User: A tyrosine sits in a loop of my target, just before a serine and a proline. What does it take to bind around it? The protein is PTS sugar transporter subunit IIB.

Target sequence: MKVLFVCSGGMSSAIVVSALKKEGEKQGVTIEVLAVGTQEFDAEVRNGWDVAMVAPQVKHRFDGFKASADEAGVPCEAIPAQAYSPLGGPKLLKLVTELAK

Starting binder, 87 residues: SDPYFDMDEKEMKQYAKDMVEYVKTDKNAKKIFKLVKKSKSAKEAKDLYEKTFDKKEEDYKIIMGIFEIFMYNDDLWKAFKKEIKKQ

This is the structural model for those sequences.
Amino acid sequence: MKVLFVCSGGMSSAIVVSALKKEGEKQGVTIEVLAVGTQEFDAEVRNGWDVAMVAPQVKHRFDGFKASADEAGVPCEAIPAQAYSPLGGPKLLKLVTELAK
Amino acid sequence: SDPYFDMDEKEMKQYAKDMVEYVKTDKNAKKIFKLVKKSKSAKEAKDLYEKTFDKKEEDYKIIMGIFEIFMYNDDLWKAFKKEIKKQ
Repeated sequence: MKVLFVCSGGMSSAIVVSALKKEGEKQGVTIEVLAVGTQEFDAEVRNGWDVAMVAPQVKHRFDGFKASADEAGVPCEAIPAQAYSPLGGPKLLKLVTELAK
Repeated sequence: SDPYFDMDEKEMKQYAKDMVEYVKTDKNAKKIFKLVKKSKSAKEAKDLYEKTFDKKEEDYKIIMGIFEIFMYNDDLWKAFKKEIKKQ
């Protein structure tokens, strides 16, 4: 399963990238994860992703990201703030798994 | 409250507790708690962490990311400091 995050370009995206990869390993799910900045998302979401997730810090731009994802046929949702943490892996994995269906 | 991290007071307290639980697993937890306790802001804590620890530390980006989140939400920073003072 390939999961694309869009973020503001800071280091906080490492939190969700790490948490999701670790939870995937724990549950035996192969997950490829990439975080890109807001300027790269439109192009990158077209490159064969199963799910797109929008970081809380860029939620004010959600409609634009959702439109780009919809054009690419990629399910797209905002990350709940409670899942945007080092302990958020289980919630993140559940959310992306349900979106990918 | 921060519109990007839309949490009530109970949710912020639990989020702060989760962040402390994560930091406890870091081999440098005691040093990190010390620098947070003496920092007046999340920015000061972030700058001091960056100056003190090697960017090759496994948890470096995650700890830096935690401080970045708190720079955008002072209520979360205060909740985090409060939980750390219990340590």

Expert: The structures and outcomes here are all model predictions, plausible but unverified by experiment. That tyrosine is the target's Y84. The binder's first helix lies along target Q82 to L87, its fourth helix covers target G10 to I15 and P86, and its N-terminal loop reaches target P56, Q57 and A81. Every change is made in the binder, on the current lead, which for now is the starting design.

User: True or false: with Y15I and Y22L, the binder no longer binds as well as the current lead.

Expert: True, predicted binding is far worse, with no reliable pose. In the lead, Y15 hydrogen-bonds to the backbone of target Y84 and lies against Y84 and S85, while Y22 covers target P86. The replacements have neither ring nor hydroxyl, and either could be responsible.

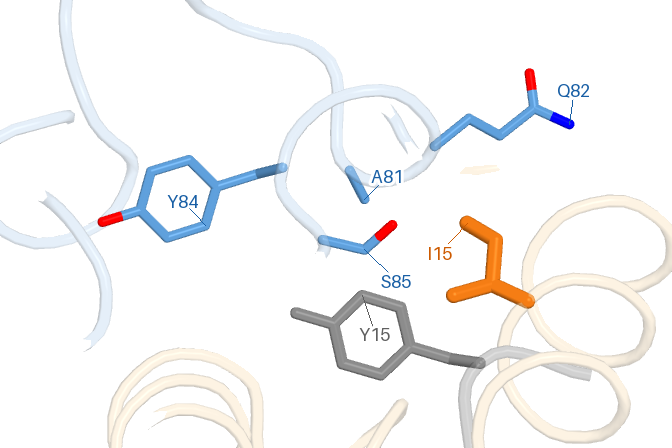
Y15I near target Q82, Y84 and S85, with the old side chain gray, the new one orange and target residues blue. The close-ups each come from a single predicted structure, whose polar contacts are dashed; the description keeps to bonds found in a majority of the models.

User: How do M7R and I66S alter the way the binder recognises the target?

Expert: Predicted recognition worsens sharply, and the model cannot place the binder with confidence. M7 normally touches target A81, and I66 touches target P86. Putting a charge and a small polar group at these nonpolar contacts plausibly weakens them.

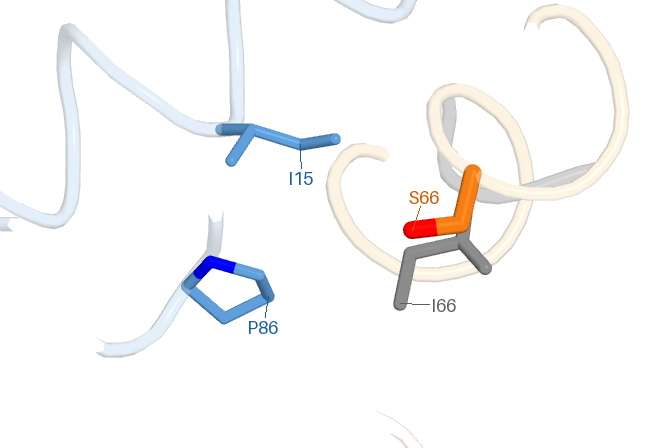
I66S overlaid on the earlier pose, beside target I15 and P86.

User: Are Y4F and M7Q something I'd regret ordering, binding-wise?

Expert: Not really; expected binding is about unchanged, so the lead stays. F4 keeps the tyrosine's contacts with target P56 and Q57 and adds A81 and Y84, while the binder's F5 lets go of P56, Q57 and Y84. One ring seems to stand in for the other. Q7 makes no lasting contact.

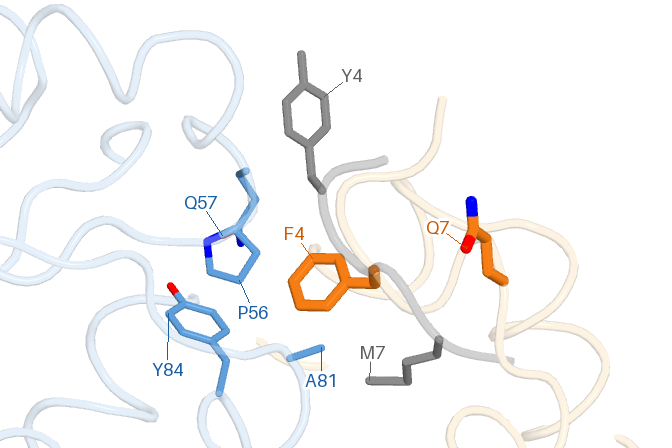
Y4F and M7Q near target P56, Q57, A81 and Y84, with the old binder overlaid on the new pose.

User: Is the E11R, Y15Q variant a poorer binder?

Expert: Yes, far poorer in the model, which finds no dependable pose. The lead's E11 hydrogen-bonds to target Q82, and arginine reverses its charge. Glutamine at 15 can form hydrogen bonds but offers no ring to target Y84 and S85. Either loss may matter.

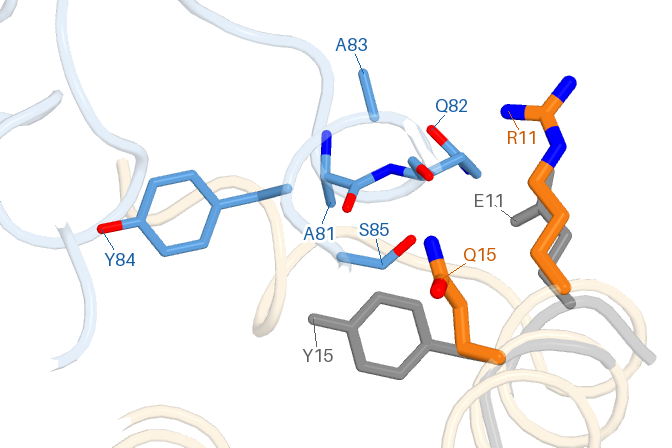
Y15Q and E11R overlaid on the earlier pose, near target Q82, Y84 and S85.

User: True or false: M19L with E68L binds less well than the current lead.

Expert: True, computed binding falls steeply and the pose becomes uncertain. In the lead, M19 rests on target S85 and P86, and E68 hydrogen-bonds to the backbone of target M11 and S12. A carboxylate suits the exposed amide groups at the start of a helix. Leucine cannot accept those bonds, a likely cost, though M19L may contribute.

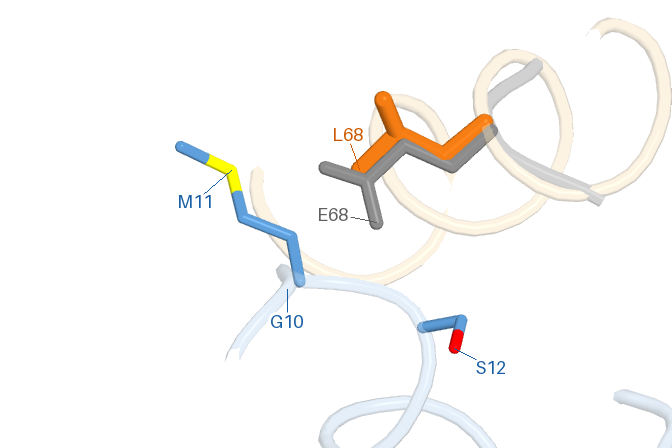
E68L overlaid on the earlier pose, beside target G10, M11 and S12.

User: What do I62L and G65Q do to recognition?

Expert: It is predicted to become much worse, without a trustworthy pose. The lead's I62 sits against target I15 and P86, and G65 just grazes target M11, S12 and I15. Glycine may let the helix approach closely where glutamine would crowd it, but the reshaped side chain at 62 could also be at fault.

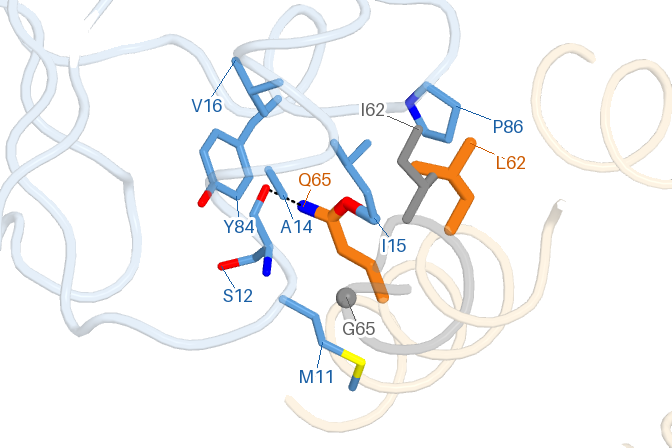
G65Q and I62L near target M11, S12, I15 and P86.

User: Would I regret ordering D6G with Y22I?

Expert: Probably; modelled binding gets far worse. I22 still reaches target P86 and adds L87, and the binder's K61 picks up target M11. However, G6 loses the aspartate's faint contact with target A81 and Q82, Y4 and F5 slip off target Q57, and F5 leaves A81. Glycine may loosen this loop, or the ring at 22 may be missed.

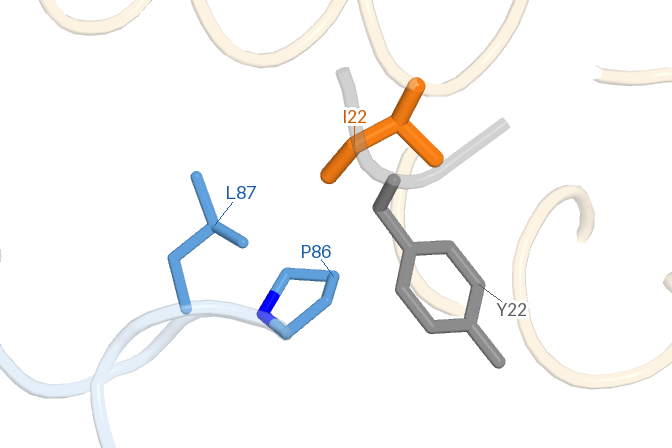
Y22I beside target P86 and L87.

User: Is the Y4K, A29K variant a poorer binder?

Expert: No, it is predicted to be a better one, and it becomes the current lead. Where Y4 leaned on target P56 and Q57, K4 forms a main-chain hydrogen bond with the backbone of Q57. The binder's P3 also gains contact with target S8, and E11 nestles against target Q82. This suggests a better-seated loop. Position 29, in the second helix, makes no lasting target contact before or after, but its share cannot be separated out.

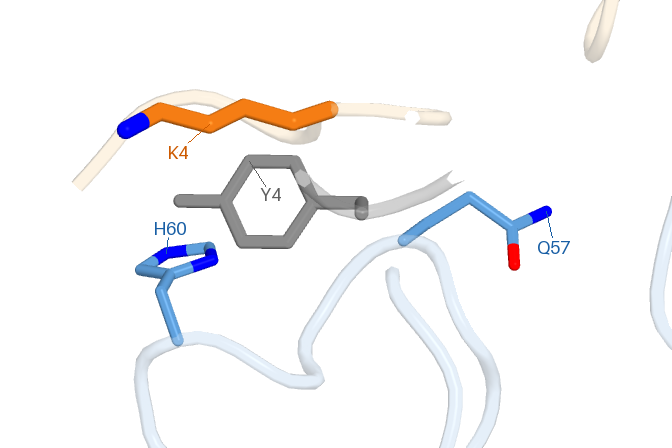
Y4K near target Q57 and H60, with the old binder overlaid on the new pose.

User: True or false: adding M7F and Y22M weakens binding.

Expert: True, by a wide margin in the prediction, and no convincing pose emerges. In the current lead, M7 lies against target A81 and Q82, where a rigid ring may fit poorly. Y22M also removes the ring from target P86, and aromatic faces tend to pair well with proline.

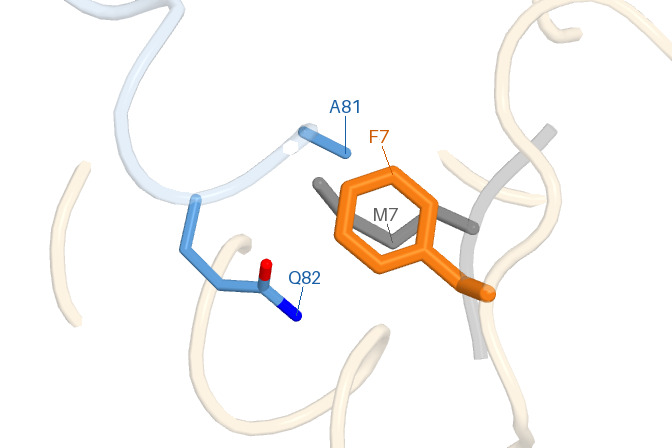
M7F beside target A81 and Q82.

User: How do D18V and M19E alter recognition?

Expert: Computed recognition worsens greatly. V18 touches target L87 as the aspartate did, but E19 only skims target Y84, S85 and P86, where methionine sat snugly on the latter two. The binder's Y15 also stops pressing against Y84. A charge in this largely nonpolar spot is the likelier problem.

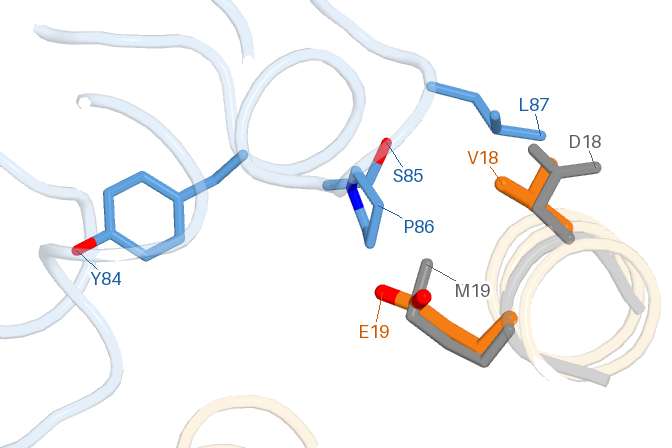
M19E and D18V along target Y84, S85, P86 and L87.

User: Would I regret P3M with I66V?

Expert: Probably; binding is predicted to get worse. M3 loses the proline's contact with target S8. K4 still touches and hydrogen-bonds to target Q57, but no longer backbone to backbone, and the binder's I69 leaves target S12. V66 does meet target P86, which I66 only brushes in this lead, but that apparently fails to compensate.

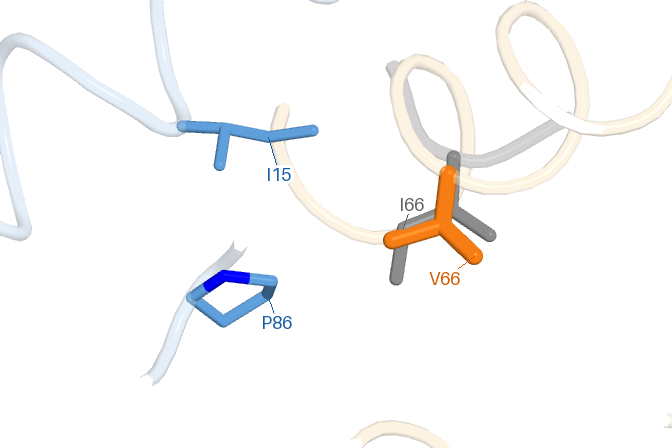
I66V beside target I15 and P86.

User: Is the S1G, E68R variant a poorer binder?

Expert: Yes, predicted to be much poorer. R68 still touches target G10 but loses the glutamate's hydrogen bonds to target M11 and S12, as expected when a donor replaces an acceptor. Position 1, serine or glycine, hardly reaches target H60. The loop also shifts: D2 hydrogen-bonds to target S8, P3 moves from S8 to target Q57 and H60, and K4 loses its backbone bond.

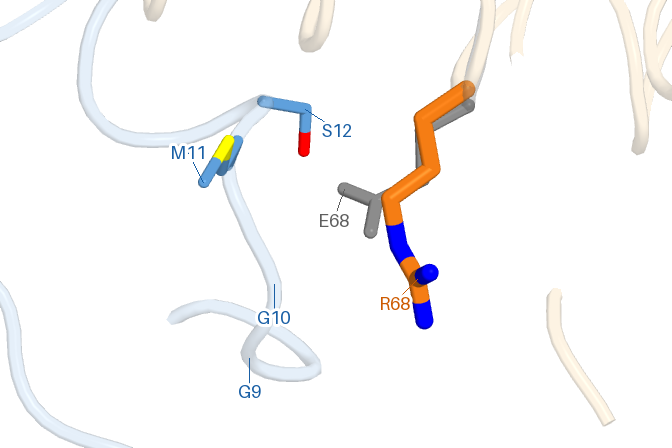
E68R beside target G10, M11 and S12.

User: True or false: with F5Y and K61S, the binder falls behind the current lead.

Expert: True, it is predicted to bind far less well. Y5 keeps target P56 and Q57 and hydrogen-bonds to Q57, but gives up the phenylalanine's contacts with target A81 and Y84. The hydroxyl may draw the ring out of place. The short S61 scarcely reaches target A14, where lysine rested, and the P3 contact and K4 backbone bond disappear.

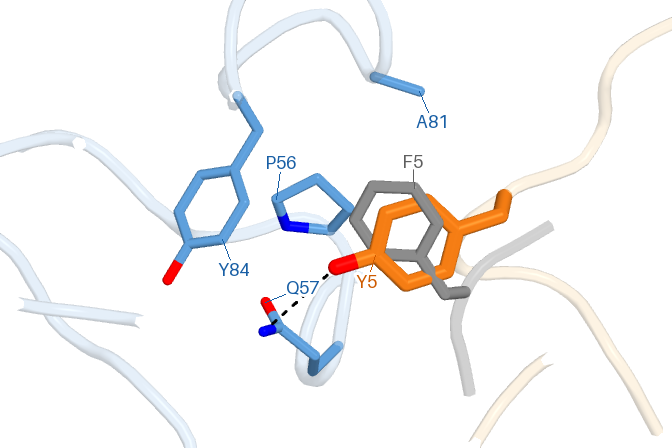
F5Y among target P56, Q57, A81 and Y84.

User: How do K61Q and E68L affect recognition?

Expert: It deteriorates badly in the model, leaving no credible pose. The lead's K61 touches target A14, and E68 bonds to target M11 and S12. Leucine at 68 has now accompanied a collapse with different partners, which points toward the missing carboxylate without proving it.

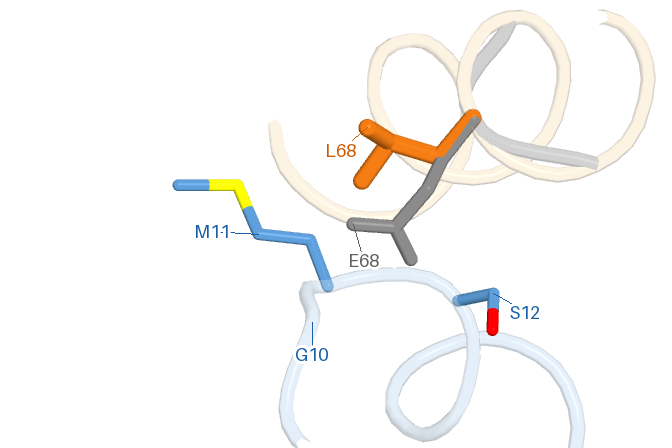
E68L overlaid on the earlier pose, near target G10, M11 and S12.

User: Are D2E and I84V something I'd regret ordering?

Expert: No, they improve predicted binding, and this design becomes the current lead. E2 only grazes target H60, as D2 did. The binder's position 84, in its fifth helix, has no steady contact with the target as either residue. The contacts do not explain the gain.

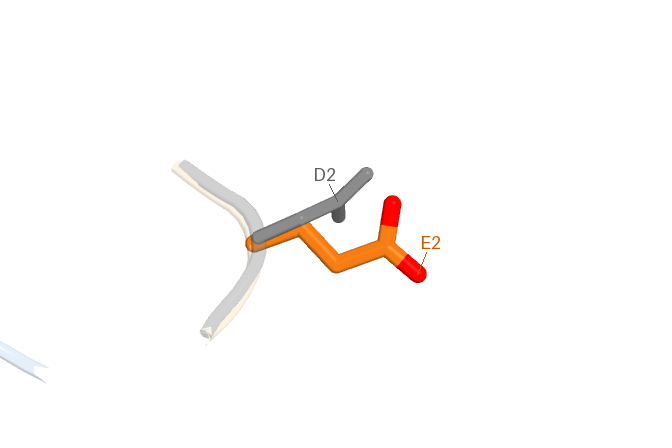
D2E, with no target residue close enough to be drawn.

User: Is the K4E, E68K variant a poorer binder?

Expert: Yes, far poorer by prediction. K68 merely brushes target M11, losing the glutamate's contact with target G10 and its bonds to the M11 and S12 backbone. Lysine, like leucine and arginine, cannot accept them. E4 touches target Q57 without the backbone bond, and P3 leaves target S8, so both charge reversals may hurt.

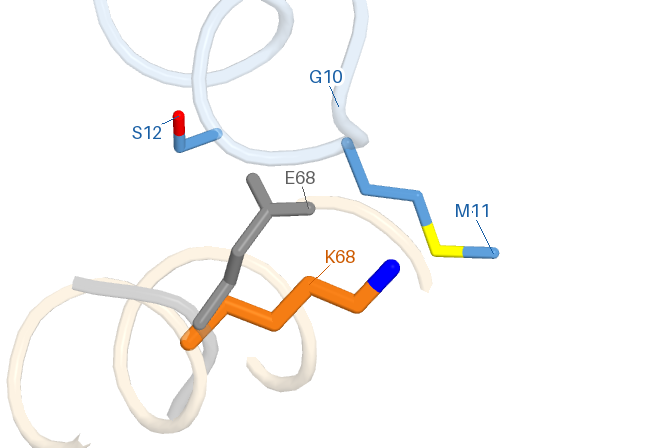
E68K beside target G10, M11 and S12.

User: True or false: F5M with D6K binds less well than the current lead.

Expert: True, and the predicted drop is large. Yet M5 meets target P56, Q57, A81 and Y84 just as F5 did, and K6, like D6, only skims A81. The losses are next door: P3 leaves target S8, K4 loses its backbone bond, and M7 leaves target Q82. Either change may unsettle the loop.

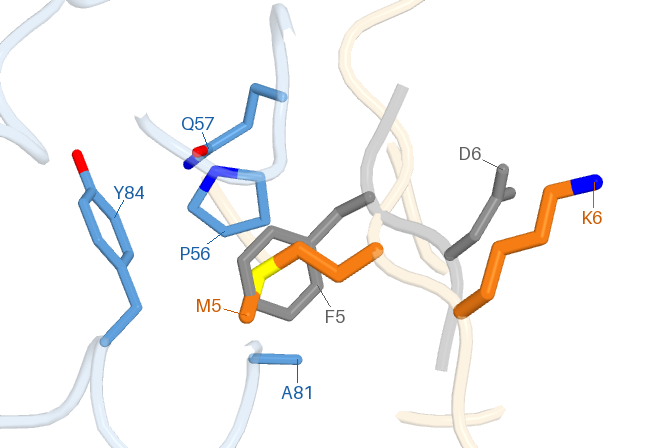
F5M and D6K near target P56, Q57, A81 and Y84.

User: How do P3D and Y22F alter recognition?

Expert: Modelled recognition is essentially unchanged, and the lead stays. D3 trades the proline's contact with target S8 for glancing ones with target S8, Q57, V58 and H60, so proline seems dispensable. F22 covers target P86 as tyrosine did, suggesting that the ring matters more than the hydroxyl.

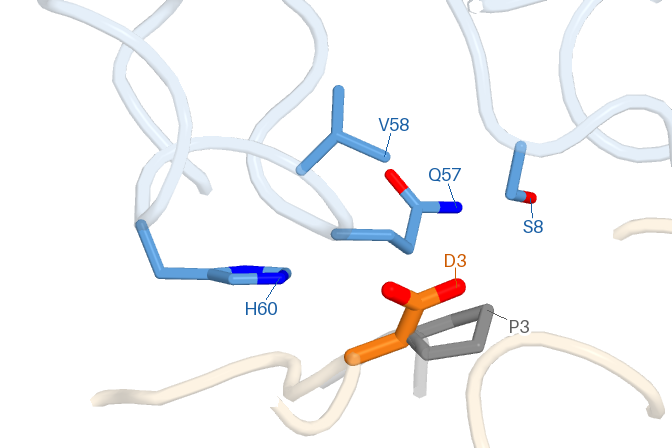
P3D near target S8, Q57, V58 and H60.

User: Would I regret ordering Y15H with D18S?

Expert: Probably; expected binding is far worse. H15 keeps the hydrogen bond to the backbone of target Y84, adds one to that of A81 and still touches S85, but loses the tyrosine's close fit against Q82 and Y84. S18 retains target L87, while the P3 contact and K4 backbone bond vanish. Hydrogen bonding at 15 seems insufficient without the larger ring, though D18S may contribute.

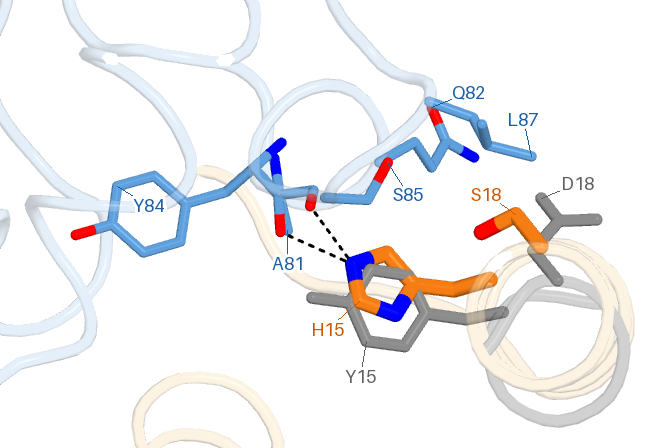
Y15H and D18S near target A81, Q82, Y84, S85 and L87.

User: Which design is best overall, and what does this target want?

Expert: The best carries D2E, Y4K, A29K and I84V. It is predicted to bind far better than the start, with a confidently modelled interface.

Final sequence: SEPKFDMDEKEMKQYAKDMVEYVKTDKNKKKIFKLVKKSKSAKEAKDLYEKTFDKKEEDYKIIMGIFEIFMYNDDLWKAFKKEVKKQ

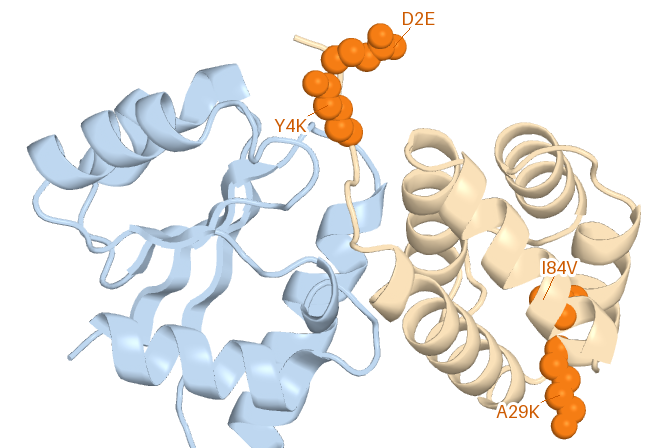
The final complex, with the target pale blue, the binder pale orange and the changed side chains as orange spheres.

Changes always come in pairs here, so each position's role is an inference. The predictions favor glutamate at binder position 68, accepting hydrogen bonds from the backbone of target M11 and S12. They favor tyrosine at 15, which combines a broad ring with a bond to the backbone of target Y84. Around target P86 they favor an aromatic ring at 22, methionine at 19 and isoleucines at 62 and 66, with glycine at 65 leaving room for the target's helix.

In the binder's loop, they favor phenylalanine at 5, bridging target P56, Q57, A81 and Y84, and lysine at 4, with its backbone paired to target Q57. Aspartate at 3 and glutamine at 7 appear tolerated.

They argue against leucine or a positive charge at 68, a charge at 19, smaller side chains at 15, non-aromatic ones at 22, and changes that pull the loop away from target Q57.